The target is a putative head-tail adaptor of the SPP1 phage family, from Bacillaceae, and the sequence shown may be just one domain of it.

Target sequence: MNIGRLKHRISLIEEVQTETTNGFKQKEWVEVKKTWSDIHTYQRSKKVENDKEFEEVTIVFTLRYQTINKNHRIRYQGKDFIIQSVQDKTFEKRFLEVSASEVV

The starting design is a 75-residue minibinder: DRELRRLMRIFKRQVKDVEKELEADQVRIAKRIARIVERALKRAKDPKLVRNYKRELRNYIRILDRIEKSIKEDQ

Predicted starting complex, target first:
């Protein structure tokens, strides 16, 4: 994978507990890292509900090898994505392919 | 104090990434996380932990400031 092709700046976010000035505890998704990514949209499946057909779209982010786990989500262009899988397809510890779905 | 330790781990991880990548937006993110840690420190129960983390936080912020200045001088 040519790293010069990772042209999009994305954010890794984590849910953390914070407190308001009034002392109420709340949870929020905060940006914990920015990283460069390539982005591909794949049409993975068609879904039928109430005799209507939907297309389900999966976004694949290609990142440099780094720590990504189930506690992370991706934020890009004001949208949050739930991570479905993280794969090092070549086992070279150079790049990761991260499949994610947009949070609605 | 479990959440405080978790937040400090997240912060330290980001500082290491800043030192490797030396990018201004990474510094801003690390500083934002530092402010979250500072707020959690105000509510923490263990005074020794609070004292230690405050010292570490000041040291890491100093490092972040040096990196940020270096990045600006290269631009």
């Amino acid at each position: 994978m040519n790293i010069g092709r990772l042209k999009h700046r994305i954010s890794l976010i984590e849910e953390v507990q914070t407190e308001t000035t009034n002392g109420f505890k709340q949870k929020e998704w905060v940006e914990v890292k920015k990283t460069w990514s390539d982005i591909h949209t794949y049409q993975r499946s068609k879904k039928v509900e109430n005799d209507k057909e939907f297309e389900e779209v999966t976004i694949v982010f290609t990142l440099r090898y780094q720590t990504i786990n189930k506690n992370h989500r991706i934020r890009y262009q004001g949208k949050d994505f739930i991570i479905q899988s993280v794969q090092d397809k070549t086992f070279e510890k150079r790049f990761l392919e991260v499949s994610a779905s947009e949070v609605v | 104090d479990r959440e405080l330790r978790r937040l400090m781990r997240i912060f330290k991880r980001q500082v290491k990434d800043v030192e490797k990548e030396l990018e201004a937006d990474q510094v801003r993110i690390a500083k934002r996380i530092a402010r979250i840690v500072e707020r959690a420190l105000k509510r923490a129960k263990d005074p020794k932990l609070v004292r230690n983390y405050k010292r570490e936080l000041r040291n890491y912020i100093r490092i972040l400031d040096r990196i940020e200045k270096s990045i600006k001088e290269d631009q």

The site lies mostly on target strands, including Arg9, the stretch from Glu14 to Glu19, and the stretch from Val30 to Lys34. The binder faces it with helix 1, helix 2 and the loop between them. All structures and binding outcomes here are computer predictions, not measurements. Each design is compared with its parent, the best design up to that point.

## Design 1: Glu3→Pro + Ile33→Leu

Introducing Glu3→Pro + Ile33→Leu is predicted to raise binding. At the start of helix 1, proline still packs against target Gln17 but gives up glutamate's hydrogen bond to its backbone. In helix 2, leucine takes over isoleucine's contact with target Val32. Leucine generally suits helices better, but neither replacement can be credited separately. This design becomes the parent.

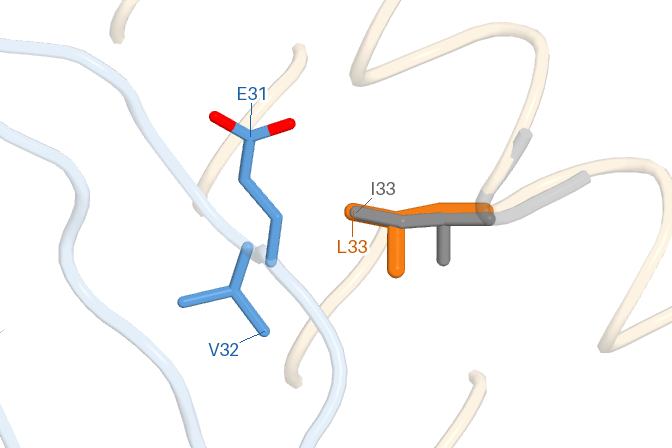
Ile33→Leu near target Glu31 and Val32, with the old side chain gray, the new one orange and target residues blue. The close-ups each come from a single predicted structure, whose polar contacts are dashed; the description keeps to bonds found in a majority of the models.

## Design 2: Asp25→Asn

The binder with Asp25→Asn should bind far less avidly than the parent. In helix 2, Asp25 forms a salt bridge with target Arg9 and packs against target Lys34, whereas asparagine only grazes them. Binder Asp17 also loses its salt bridge to target Lys33. Since the side chains are similar in size, the missing negative charge is the likely cause.

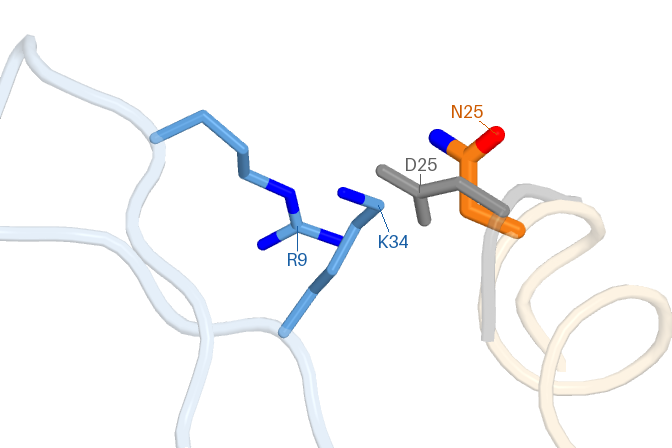
Asp25→Asn with target Arg9 and Lys34.

## Design 3: Leu7→Trp

With Leu7→Trp, predicted binding drops sharply. Leucine in helix 1 rests on target Val16, and tryptophan reaches target Val32 as well. However, binder Pro3, Arg6 and Ile10 lose contacts with target Gln17, Glu15 and Glu14, respectively. The bulky ring probably pushes this end of the helix off the strand.

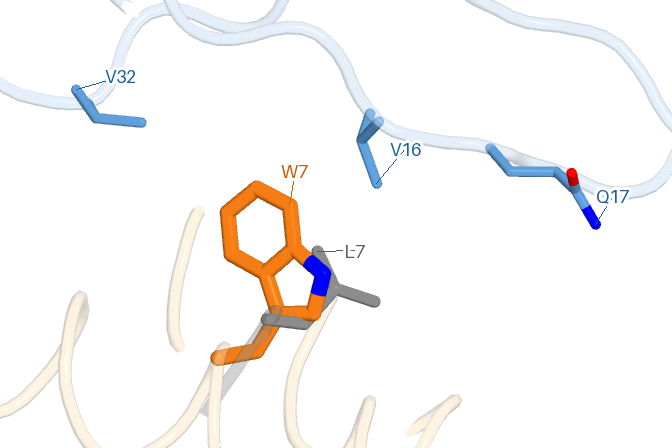
Leu7→Trp with target Val16, Gln17 and Val32.

## Design 4: Leu33→Tyr

Introducing Leu33→Tyr is expected to lower binding greatly. Leucine packs against target Val32, but with tyrosine the binder has no reliable placement. Isoleucine and leucine both fit here, suggesting a space too tight for a large ring with a polar tip.

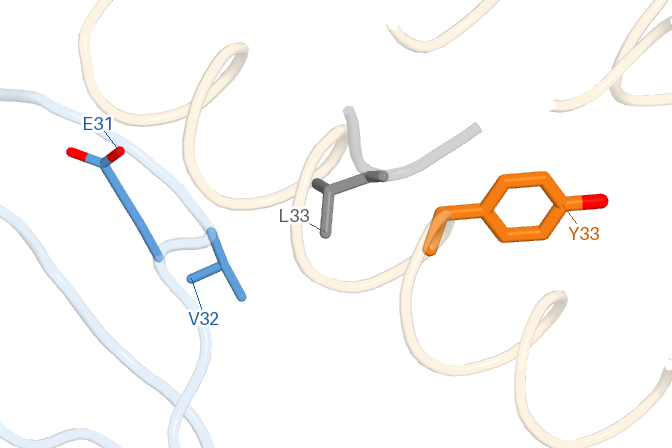
Leu33→Tyr, overlaid on the parent's pose, with target Glu31 and Val32.

## Design 5: Arg43→His

The binder with Arg43→His should bind more avidly than the parent. Farther along helix 2, arginine's salt bridge to target Glu19 gives way to a hydrogen bond from histidine, and the packing remains. A shorter, less flexible side chain may cost less to hold in place. His43 is carried forward in the new parent.

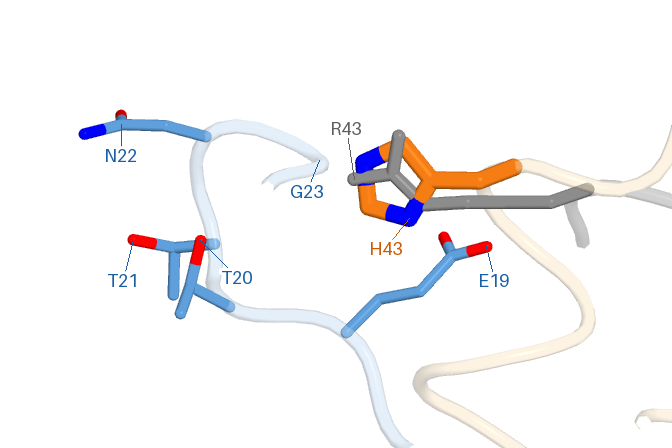
Arg43→His with target Glu19, Thr20, Thr21, Asn22 and Gly23.

## Design 6: Pro3→Val

Given Pro3→Val, computed binding drops. Valine packs against target Gln17 as proline does, while the distant binder His43 loses its hydrogen bond to target Glu19. The local contacts do not explain the decline.

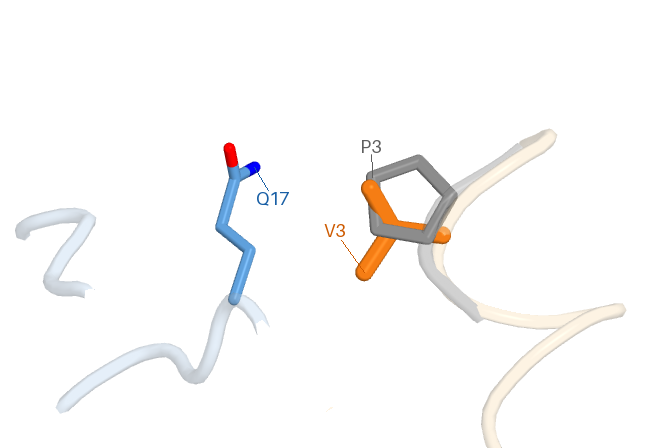
Pro3→Val beside target Gln17.

## Design 7: Gln14→Phe

Introducing Gln14→Phe is predicted to weaken binding substantially. Glutamine in helix 1 only brushes target Val32 and Lys33. Phenylalanine packs against both, but binder Ile29 loses its hold on those same residues. The ring seems to displace a well-seated neighbor.

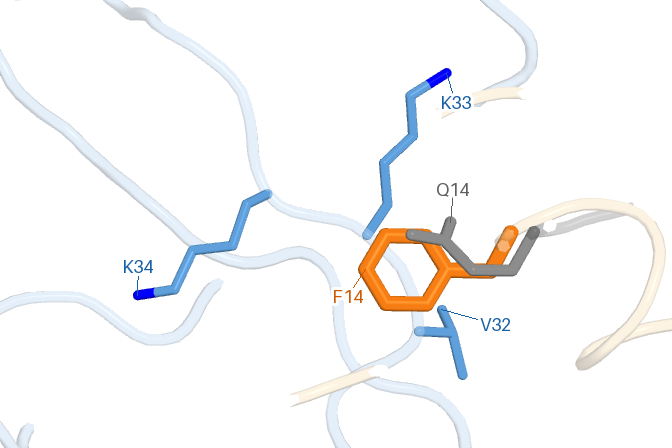
Gln14→Phe with target Val32, Lys33 and Lys34.

## Design 8: Asp17→Glu + Ile29→Glu

The binder with Asp17→Glu + Ile29→Glu should bind much less avidly than the parent. At binder position 17, glutamate still touches target Lys33 but loses the salt bridge. Ile29 lies along the target strand from Glu31 to Lys34, whereas its replacement touches only Glu31, bringing like charges together. Binder Glu23 and Asp25 also let go of target Arg9. Repulsion and lost hydrophobic packing are plausible causes, though the replacements are not tested separately.

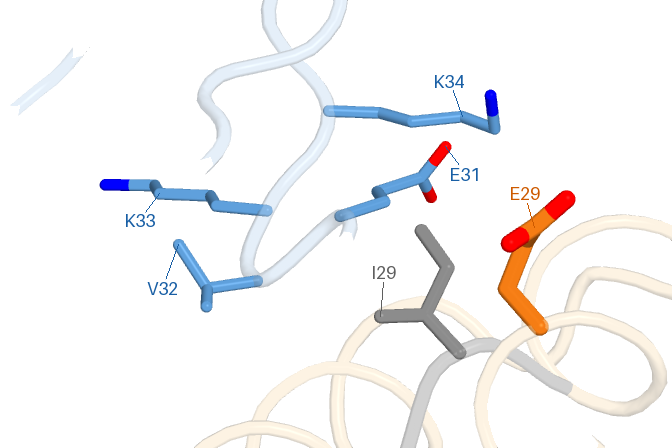
Ile29→Glu with target Glu31, Val32, Lys33 and Lys34.

## Design 9: Gln14→Glu + Gln26→Pro

With Gln14→Glu + Gln26→Pro, modelled binding falls steeply. In the parent, binder Gln14 skims target Val32 and Lys33, while binder Gln26 packs against target Lys34 and hydrogen-bonds to its backbone. The variant finds no dependable pose. Proline cannot donate that bond and may distort helix 2, but the added charge could also contribute.

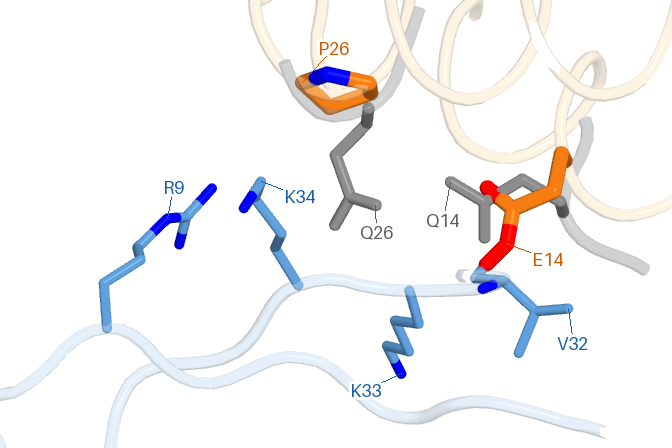
Gln14→Glu + Gln26→Pro with target Arg9, Val32, Lys33 and Lys34.

## Design 10: Ile10→Gln + Glu23→Gly

Introducing Ile10→Gln + Glu23→Gly is expected to lower binding severely. Ile10 in helix 1 packs against target Glu14 and Val32, and Glu23 in the loop pairs with target Arg9. With both replaced, the binder's position becomes uncertain. Either a polar group amid hydrophobic packing or a looser, less acidic loop could be responsible.

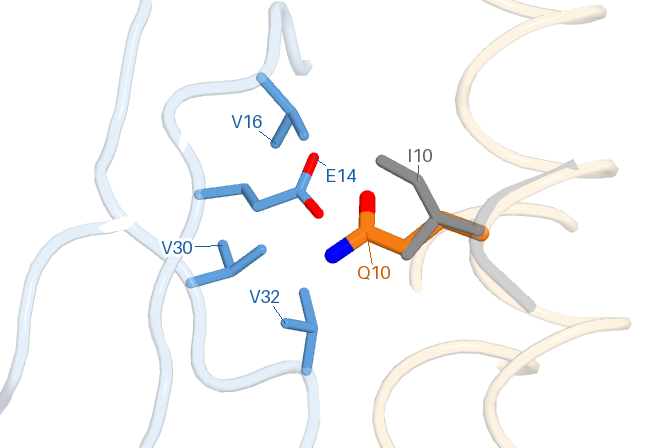
Ile10→Gln, superimposed on the parent's pose, with target Glu14, Val16, Val30 and Val32.

## Design 11: Glu21→Asp

The binder with Glu21→Asp should bind about as avidly as the parent. Glutamate, late in helix 1, only just reaches target Lys33 and Lys34, and the shorter aspartate makes no lasting contact. There is apparently little to lose, and the parent stays.

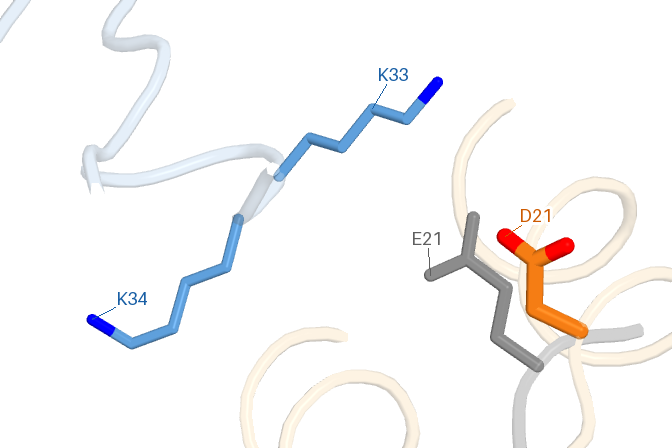
Glu21→Asp with target Lys33 and Lys34.

## Design 12: Arg6→Tyr + Asp25→Arg

Given Arg6→Tyr + Asp25→Arg, predicted binding drops a long way, and the binder docks differently. Position 6 leaves target Glu14 and Glu15 for Glu28 and Val30, while position 25 leaves target Arg9 and Lys34 to pair with Glu19. Putting a positive charge by that basic patch may drive the move, consistent with design 2, although tyrosine's share is unknown.

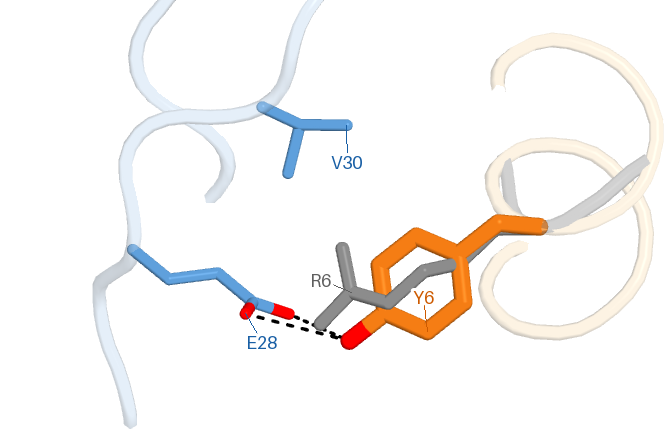
Arg6→Tyr with target Glu28 and Val30, the parent overlaid on the new pose.

## Design 13: Glu23→Lys + His43→Phe

Introducing Glu23→Lys + His43→Phe is predicted to reduce binding greatly. The salt bridge to target Arg9 and the hydrogen bond to target Glu19 disappear, and neither new side chain holds a steady contact. The pose shifts, taking binder Asp17 off target Lys33. Lysine may repel Arg9, and phenylalanine lacks histidine's polar nitrogens, so either could matter.

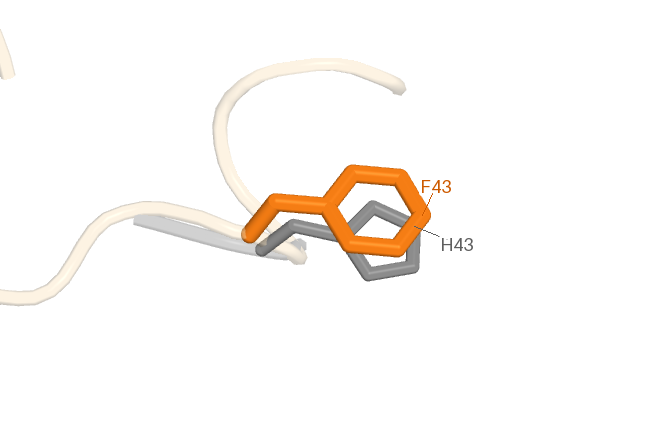
His43→Phe, with the parent overlaid on the new pose and no target residue near enough to draw.

## Design 14: Gln26→Asn

The binder with Gln26→Asn should bind more avidly than the parent. Asparagine keeps both the packing against target Lys34 and the hydrogen bond to its backbone, and binder Gln14 now packs against target Lys33. The shorter amide may draw the helices closer to the strand. This design becomes the parent.

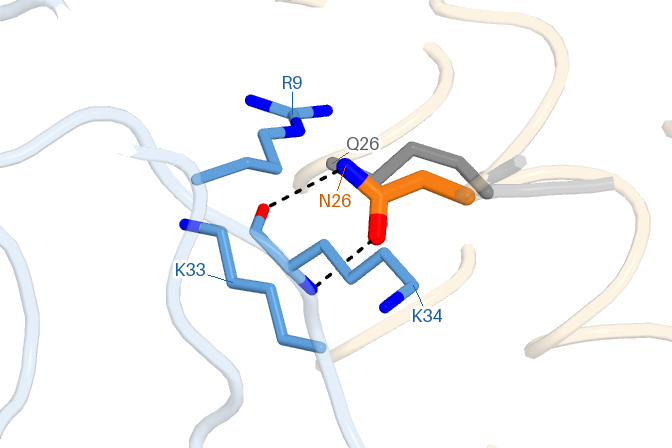
Gln26→Asn with target Arg9, Lys33 and Lys34.

## Design 15: Glu21→Asp

With Glu21→Asp in this new background, computed binding stays level. Binder Glu21 now forms a salt bridge with target Lys33, which aspartate does not maintain. The bridge appears dispensable, perhaps because binder Asp17 already pairs with that lysine. Glu21 is retained.

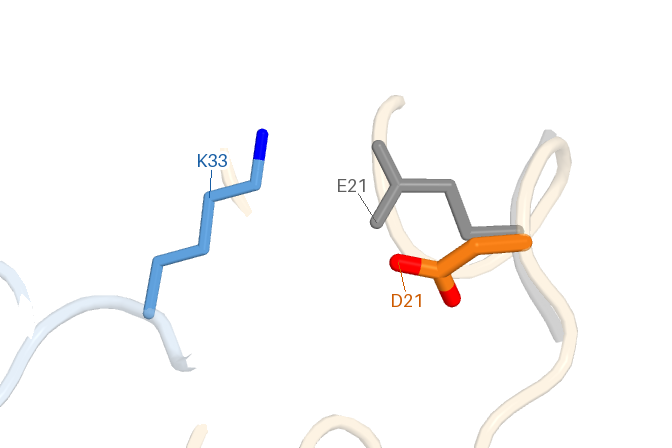
Glu21→Asp beside target Lys33.

## Design 16: Leu7→Ser

Introducing Leu7→Ser is expected to leave binding intact. Serine keeps only a trace of leucine's contact with target Val16, while binder Ile36 gains packing against target Val30, possibly compensating. Read alongside design 3, this suggests that position 7 tolerates shrinking much better than added bulk. The parent is unchanged.

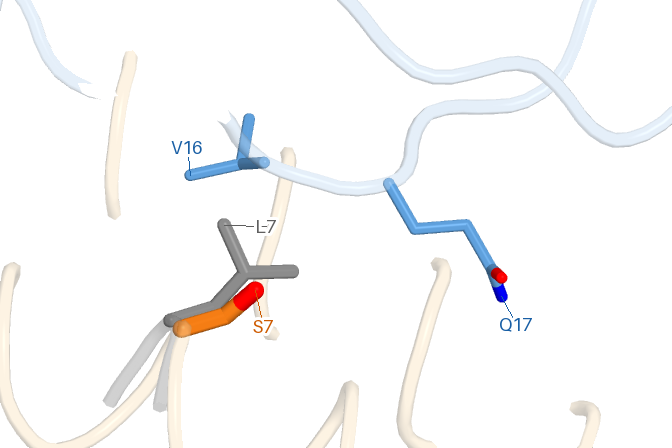
Leu7→Ser with target Val16 and Gln17.

## Design 17: Pro3→Glu

The binder with Pro3→Glu should bind about as avidly as the parent. The original glutamate keeps the packing against target Gln17 and restores the hydrogen bond to its backbone, with no clear benefit. This hints that Leu33 supplied the gain in design 1, although the background has since changed. Pro3 stays.

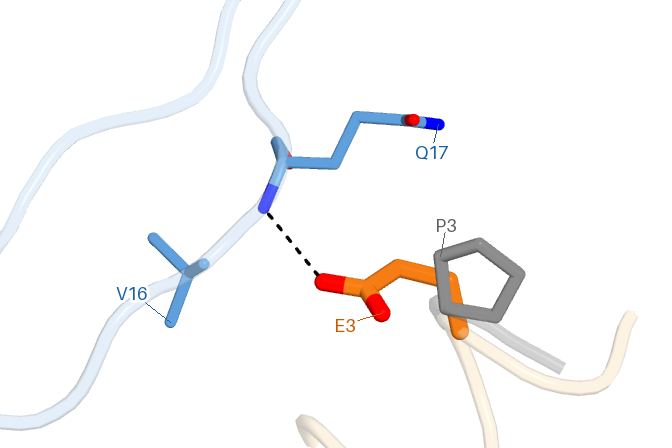
Pro3→Glu with target Val16 and Gln17.

## Design 18: Pro3→His

Given Pro3→His, predicted binding holds steady. Histidine packs against target Gln17 like proline and adds a hydrogen bond to it. At the helix tip, such a bond may be little better than one to water. The parent again stands.

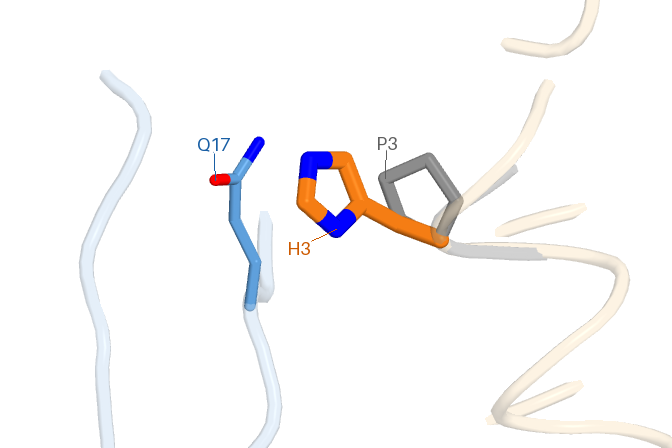
Pro3→His beside target Gln17.

## Design 19: Arg6→Ile

Introducing Arg6→Ile is predicted to leave binding much the same. Arginine in helix 1 forms a salt bridge with target Glu14 and a hydrogen bond to the backbone of target Glu15, while isoleucine makes no persistent contact. Binder Arg13 also pairs with Glu14, which may cover the loss. Arg6 is kept.

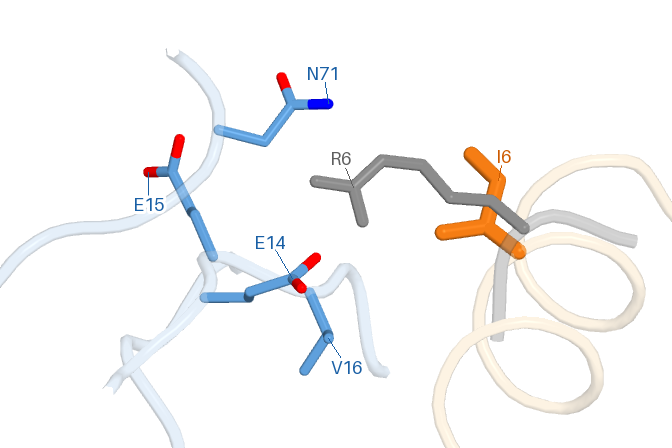
Arg6→Ile with target Glu14, Glu15, Val16 and Asn71.

## What the target wants

The best design overall is design 14, which carries Glu3→Pro + Gln26→Asn + Ile33→Leu + Arg43→His. It is predicted to bind far better than the starting design, and its interface is modelled with confidence.

Final sequence: DRPLRRLMRIFKRQVKDVEKELEADNVRIAKRLARIVERALKHAKDPKLVRNYKRELRNYIRILDRIEKSIKEDQ

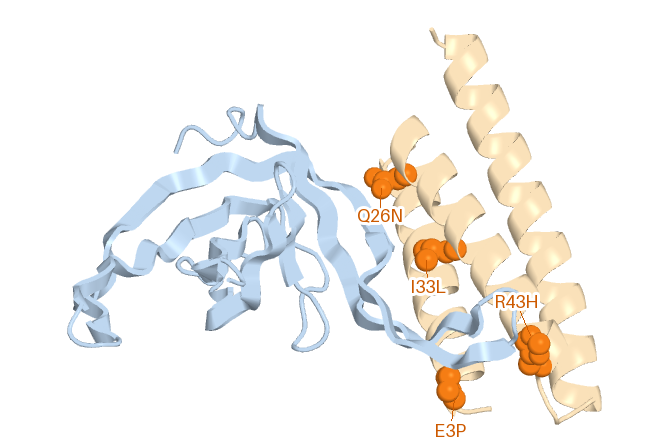
The final complex, with the target pale blue, the binder pale orange and side chains that differ from the start as orange spheres.

The predictions favor compact hydrophobic side chains around target Val32, supplied by binder Ile10, Ile29 and Leu33. Beside them, the basic patch of target Arg9, Lys33 and Lys34 suits acidic partners at binder positions 17, 23 and 25. The evidence is clearest for Asp25, since positions 10, 17, 23 and 29 change only in paired replacements. A short amide at binder position 26 is favored for the backbone of target Lys34, and histidine at position 43 for target Glu19.

Binder positions 3, 6, 7 and 21 offer more freedom, and some of their contacts can go at little predicted cost, though valine at position 3 is disfavored. The main things to avoid are large aromatic rings at binder positions 7, 14 and 33 and loss of the negative charge at position 25. Less certainly, the predictions also argue against polar or charged residues in the hydrophobic cluster, proline at position 26, and positive charges facing target Arg9.